A valine, the middle one of three in a row, offers both its backbone and its side chain to a partner from a strand of the fibronectin type-III domain of human neuronal cell adhesion molecule. This domain is our target, and the binder is a nanobody. Every structure and outcome here is a computed prediction, untested by experiment.

Target sequence: PDKNPTAVEGLGSEPDNLVITWKPLNGFESNGPGLQYKVSWRQKDGDDEWTSVVVANVSKYIVSGTPTFVPYLIKVQALNDMGFAPEPAVVMGHSGED

Starting nanobody: QVQLQESGGGLVQAGGSLRLSCAASGQIDSRYAMGWFRQAPGKEREFVALILGSPGDTYYADSVQGRFTISRDNAETTVYLQMNSLKPEDTAVYYCAANRNLASVLPREYAYWGQGTQVTVSS

A model of the two together, with the target as the first chain:
Amino acid sequence: PDKNPTAVEGLGSEPDNLVITWKPLNGFESNGPGLQYKVSWRQKDGDDEWTSVVVANVSKYIVSGTPTFVPYLIKVQALNDMGFAPEPAVVMGHSGED
Amino acid sequence: QVQLQESGGGLVQAGGSLRLSCAASGQIDSRYAMGWFRQAPGKEREFVALILGSPGDTYYADSVQGRFTISRDNAETTVYLQMNSLKPEDTAVYYCAANRNLASVLPREYAYWGQGTQVTVSS
Repeated sequence: PDKNPTAVEGLGSEPDNLVITWKPLNGFESNGPGLQYKVSWRQKDGDDEWTSVVVANVSKYIVSGTPTFVPYLIKVQALNDMGFAPEPAVVMGHSGED
Repeated sequence: QVQLQESGGGLVQAGGSLRLSCAASGQIDSRYAMGWFRQAPGKEREFVALILGSPGDTYYADSVQGRFTISRDNAETTVYLQMNSLKPEDTAVYYCAANRNLASVLPREYAYWGQGTQVTVSS
């Protein structure tokens, strides 16, 4: 794909989670077969390593077991059978409050 | 280097259960994500389940949701796939796969693979 999803957000619904959401690409935006999303997150003040998951046919991913109300850096990158979209923008979110 | 070895496959009647194991060794730690894939004769390898290394989240293919459970032991080096309510269409060679910090529904994203274990579900 030539672009990444918009409206990427990360908010907690429980004190120990981070709910990452995005607006999925439509058929024209996918630019090929096999559209998937690589969802990446890390604690803002943690180590430099991203944790990632690649998923299909969804526009949400829930990270469990997070510390309470901690800022996270988040990015969502589209990919298809032909390869990855360009490097996505990084957004900030946070895990849930007490 | 990470080495993966599956076990626990076999022949079972429809409606039955099996538990597969995937033992990991080598340069592996708690940050490794692991997944199960399966391949039936004449078909492409398909995603079954994945588990992240930390925080340990799980994700399942729609075709197995509610019937299969992926889990990991406390030493984080062995991953299990509990398969309940088995159907003839679950017949396949089951492979485990591993990658650091990345779990994926796509087989091509995994760096390490086991040899596979046969599961046969008779009607």

Numbering is sequential along each chain and follows no antibody scheme. The nanobody's CDR3 pairs backbone to backbone with target S52 and V54, CDR2 lies against target W41, V53, V55, V63 and S64, and binder R31 and R100 meet an acidic target loop. Each mutant is built on and compared with the template, the best design so far. All mutations are in the nanobody.

## Mutant 1: V105->M

V105 in CDR3 makes a backbone hydrogen bond with target V54 and rests against target V55. Methionine is predicted to destabilize the complex severely, leaving no reliable binding mode. Valine's short, branched side chain favors an extended backbone, which a long, flexible one may support less well.

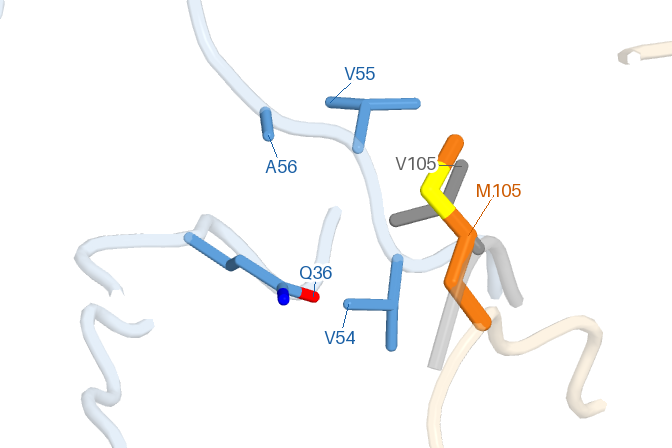
V105->M beside target V54 and V55, with the old side chain gray, the new one orange and target residues blue. Throughout, dashed lines are the polar contacts of just the one model drawn; the discussion ignores those that don't recur across predictions.

## Mutant 2: N101->L

N101 in CDR3 hydrogen-bonds to target E49 and pairs with the backbone of target S52. The mutant ranks better and becomes the template. Leucine keeps the backbone bond and lies against E49, while binder R31 gives up its packing there but retains its salt bridges. Covering the glutamate's carbon chain may be worth more than an exposed hydrogen bond.

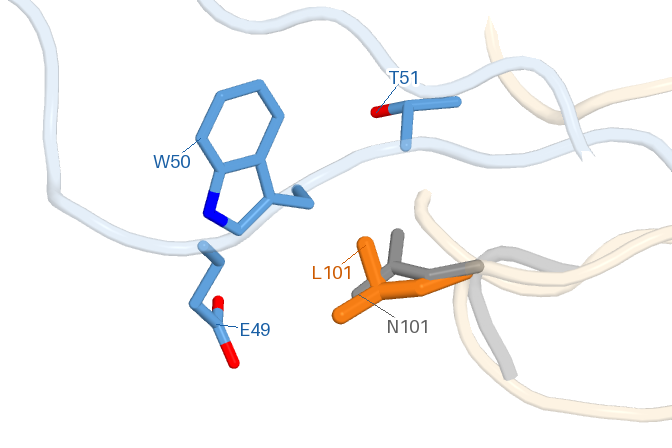
N101->L near target E49, W50 and T51.

## Mutant 3: Y59->M

Y59 in CDR2 leans on target V55. With methionine the ranking is essentially unchanged, so tyrosine stays. M59 reaches target V55 and Y61, but binder L50 loses touch with target V53, and the gain and loss may cancel.

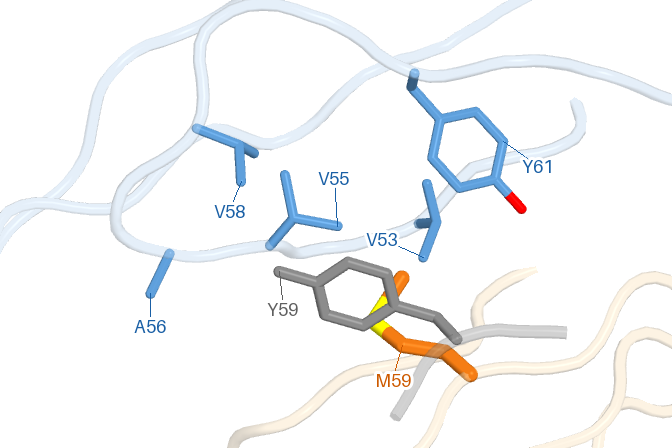
Y59->M near target V53, V55 and Y61.

## Mutant 4: L52->A, L101->F, A103->T

L52 in CDR2 touches target W41. In CDR3, L101 contacts target E49 and S52, and A103 bonds to the backbone of target S52 and V54. Together the mutations are expected to hurt badly, and the binder's placement becomes uncertain. Lost contact with the tryptophan or crowding along the paired strands could be responsible.

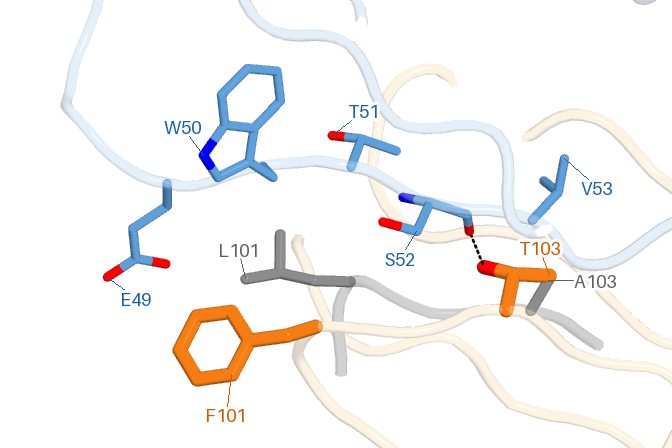
A103->T and L101->F along target E49 to V53.

## Mutant 5: L102->G

L102 in CDR3 covers target S52 and V53. The glycine mutant ranks far worse, with no dependable docked structure. Glycine removes the hydrophobic side chain and loosens the backbone in the middle of the pairing segment, and both effects probably matter.

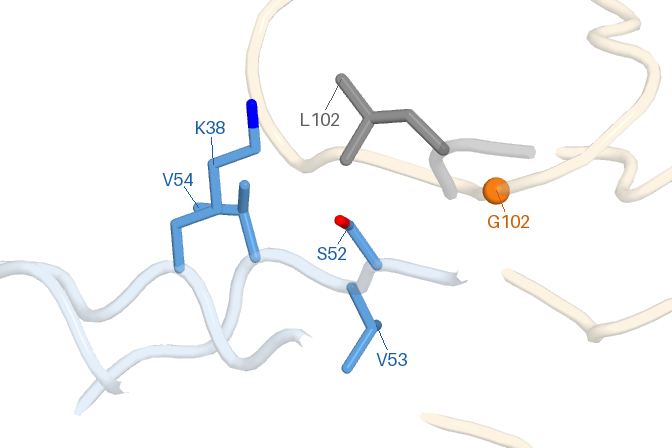
L102->G near target K38, S52, V53 and V54.

## Mutant 6: L106->V, R108->L, E109->Y

In CDR3, L106 sits against target Q36 and V54, R108 grazes target L79 and N80, and E109 just brushes target F84. The combination is predicted to destabilize the complex greatly, and no clear binding mode remains. Valine may be too short at 106, but removing two charges could also reshape the loop.

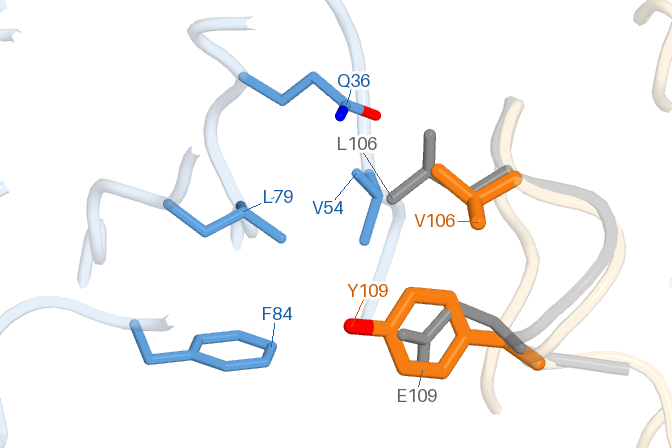
L106->V and E109->Y near target Q36, V54, L79 and F84.

## Mutant 7: L50->F

L50 in CDR2 meets target V53. Phenylalanine is expected to help, and this mutant is the new template. F50 keeps the contact, and binder L52 now reaches V53 too. The larger ring probably completes a hydrophobic cluster around that valine.

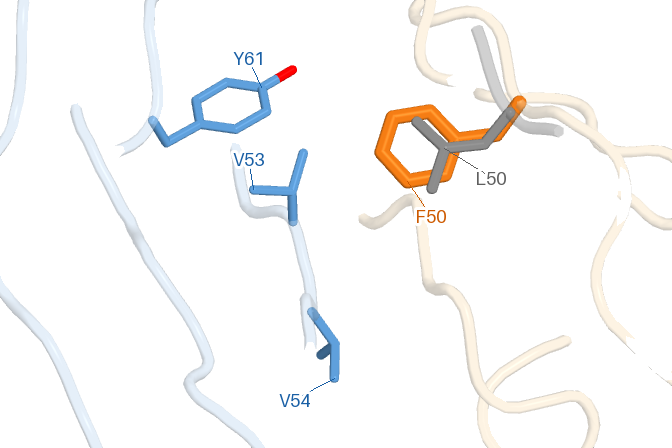
L50->F near target V53, V54 and Y61.

## Mutant 8: R31->N, P55->H, V105->F

R31 in CDR1 forms salt bridges with target D47 and E49, P55 in CDR2 touches target S64, and V105 lies along target V54 and V55. This mutant ranks much worse and cannot be placed with confidence. Enlarging V105 is suspect, given mutant 1, although losing the arginine's charge or the proline's rigidity may contribute.

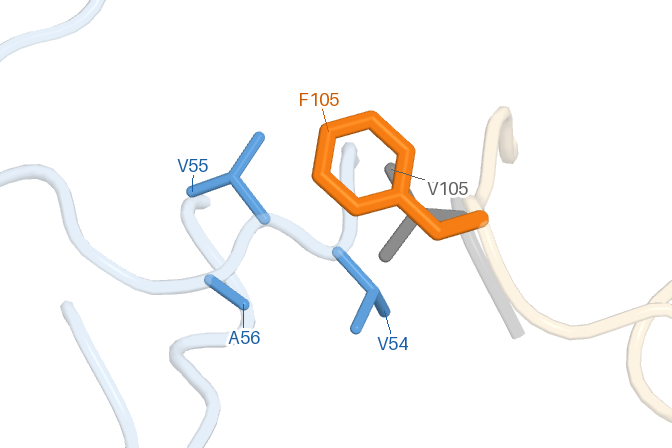
V105->F beside target V54, V55 and A56.

## Mutant 9: Y59->M

In the present template, Y59 contacts both target V55 and Y61. Methionine again ranks about level and is not adopted. It touches the same residues, suggesting that either side chain supplies enough nonpolar surface.

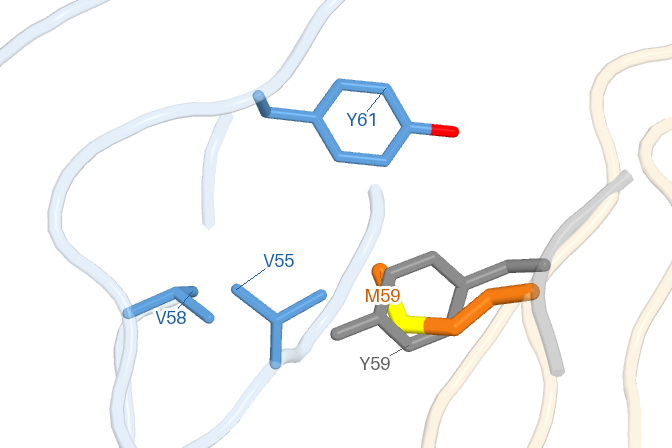
Y59->M near target V55, V58 and Y61.

## Mutant 10: F50->S

F50 rests on target V53. Serine is expected to hurt considerably. It makes no lasting contact with the target, and its small polar side chain probably leaves a gap. The order of phenylalanine, then leucine, then serine fits a preference for hydrophobic bulk.

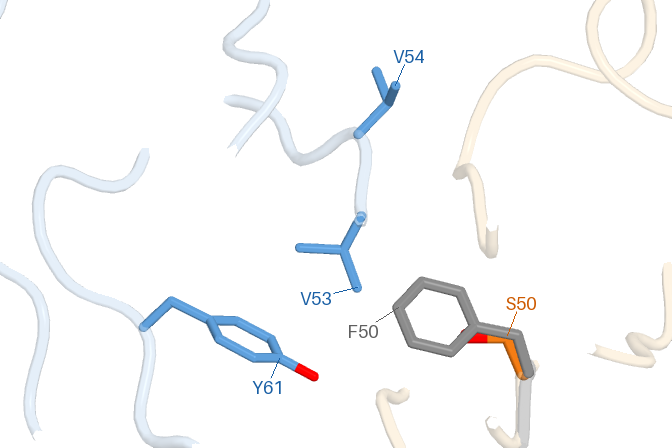
F50->S near target V53, V54 and Y61.

## Mutant 11: L106->I

L106 lies against target Q36 and V54. Isoleucine makes little predicted difference, and the template keeps leucine. The contacts are the same, so this spot seems to accept different branching at equal size.

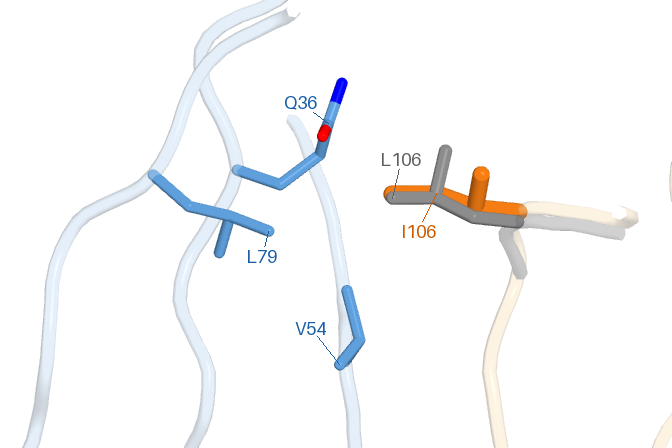
L106->I near target Q36, V54 and L79.

## Mutant 12: A103->W

A103 hydrogen-bonds through its backbone to target S52 and V54. Tryptophan is predicted to destabilize the complex sharply, and no trustworthy arrangement emerges. These bonds require the chains to approach closely, which a large indole ring probably prevents.

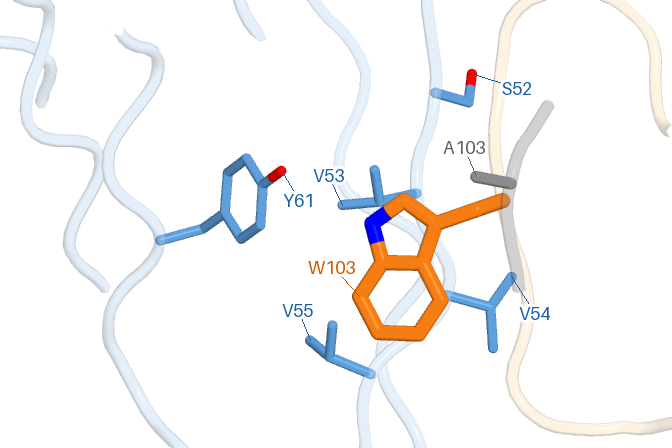
A103->W laid onto the template's pose, near target S52 to V55 and Y61.

## Mutant 13: D57->N, E109->F

D57 in CDR2 touches target V63 and S64 and hydrogen-bonds to the latter, while E109 has no persistent partner on the target. The pair is predicted to stabilize the complex, and both mutations enter the template.

N57 keeps the packing and bonds to the backbone of target I62 and S64, plausibly because an amide can donate hydrogen bonds as well as accept them. F109 settles on target V54, L79 and F84, a nonpolar patch better suited to a ring than to a carboxylate. Binder L102 shifts from target V53 to K38 and V54, and binder L106 lets go of V54. Neither mutation is tested alone, so the credit cannot be divided.

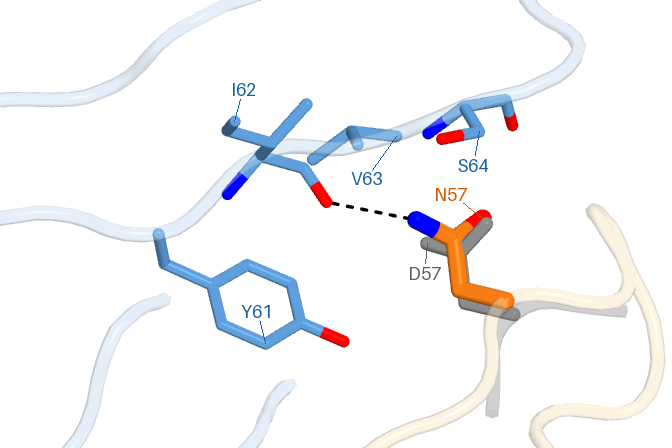
D57->N beside target I62, V63 and S64.

## Mutant 14: G56->R

G56 in CDR2 has no stable contact with the target. The arginine mutant ranks about the same, so glycine remains. R56 only skims target S64 and finds no acidic partner, which may explain why its charge adds nothing.

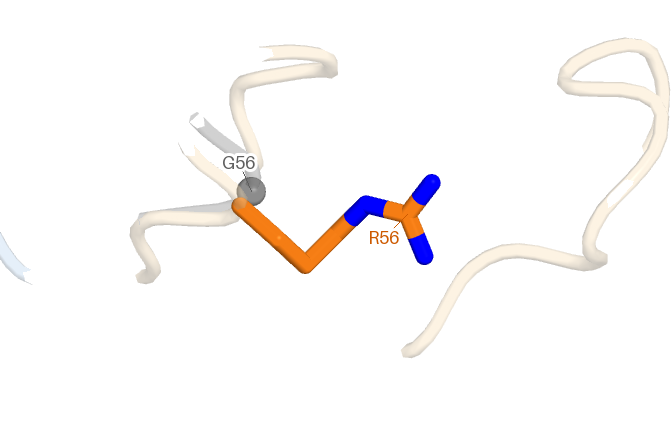
G56->R, with no target residue close enough to be drawn.

## Mutant 15: F50->L, S104->T

F50 contacts target V53, and S104 in CDR3 contacts target V54. The double mutant ranks far worse and lacks a convincing binding mode. Earlier templates docked with leucine at 50, so threonine's extra methyl may crowd the paired strands, but its effect is not isolated.

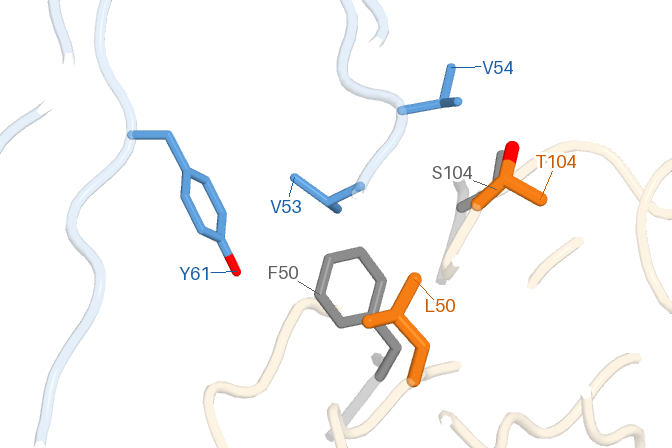
F50->L and S104->T near target V53, V54 and Y61.

## Mutant 16: A33->S, G56->R, Y59->M

Neither A33 in CDR1 nor G56 holds a contact with the target, while Y59 touches target V55 and Y61. This combination is expected to help, and it becomes the template.

R56 now forms a salt bridge with target D16 and lies against target G65. M59 keeps only the V55 contact, and S33 still has no regular partner. The salt bridge is a plausible benefit, yet the mutations at 56 and 59 were each neutral alone. They may cooperate, or S33 may act indirectly; the contacts do not settle this.

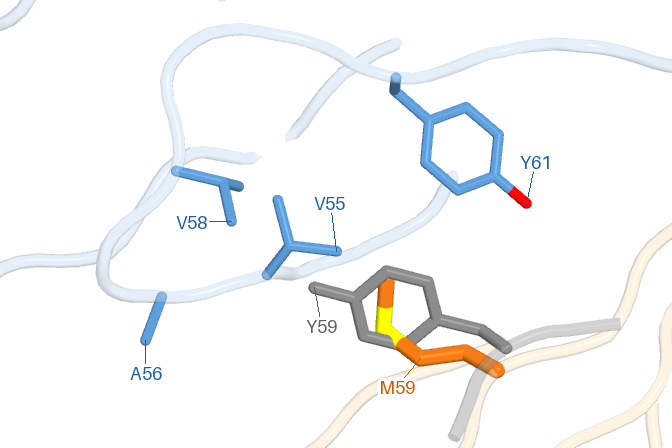
Y59->M near target V55, A56, V58 and Y61.

## What the target wants

Mutant 16 is the best design overall. It ranks far better than the start, with a confidently predicted interface, and carries A33->S, L50->F, G56->R, D57->N, Y59->M, N101->L and E109->F.

Final nanobody: QVQLQESGGGLVQAGGSLRLSCAASGQIDSRYSMGWFRQAPGKEREFVAFILGSPRNTMYADSVQGRFTISRDNAETTVYLQMNSLKPEDTAVYYCAANRLLASVLPRFYAYWGQGTQVTVSS

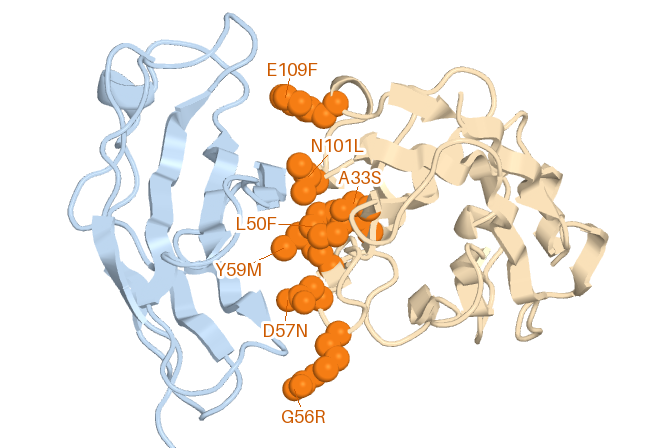
The final complex, with the target pale blue, the binder pale orange and side chains that differ from the start as orange spheres.

The predictions favor a binder whose residues 101 to 105 pair with the target strand from S52 to V55. They prefer leucine at 101 and 102, small side chains at 103 and probably 104, and valine at 105.

Around this core they favor hydrophobic cover, above all phenylalanine at binder position 50 on target V53, next to binder L52 on target W41. Tyrosine or methionine serves at 59, and leucine or isoleucine at 106. Phenylalanine at 109, on target V54, L79 and F84, is supported jointly with asparagine at 57, which bonds to the target backbone. At the rim, binder arginines 31, 100 and 56 match target D47, E49 and D16, although their separate worth is not established.

The changes to avoid, by these predictions, are bulk at 103, longer side chains at 105, glycine at 102 and a small polar residue at 50.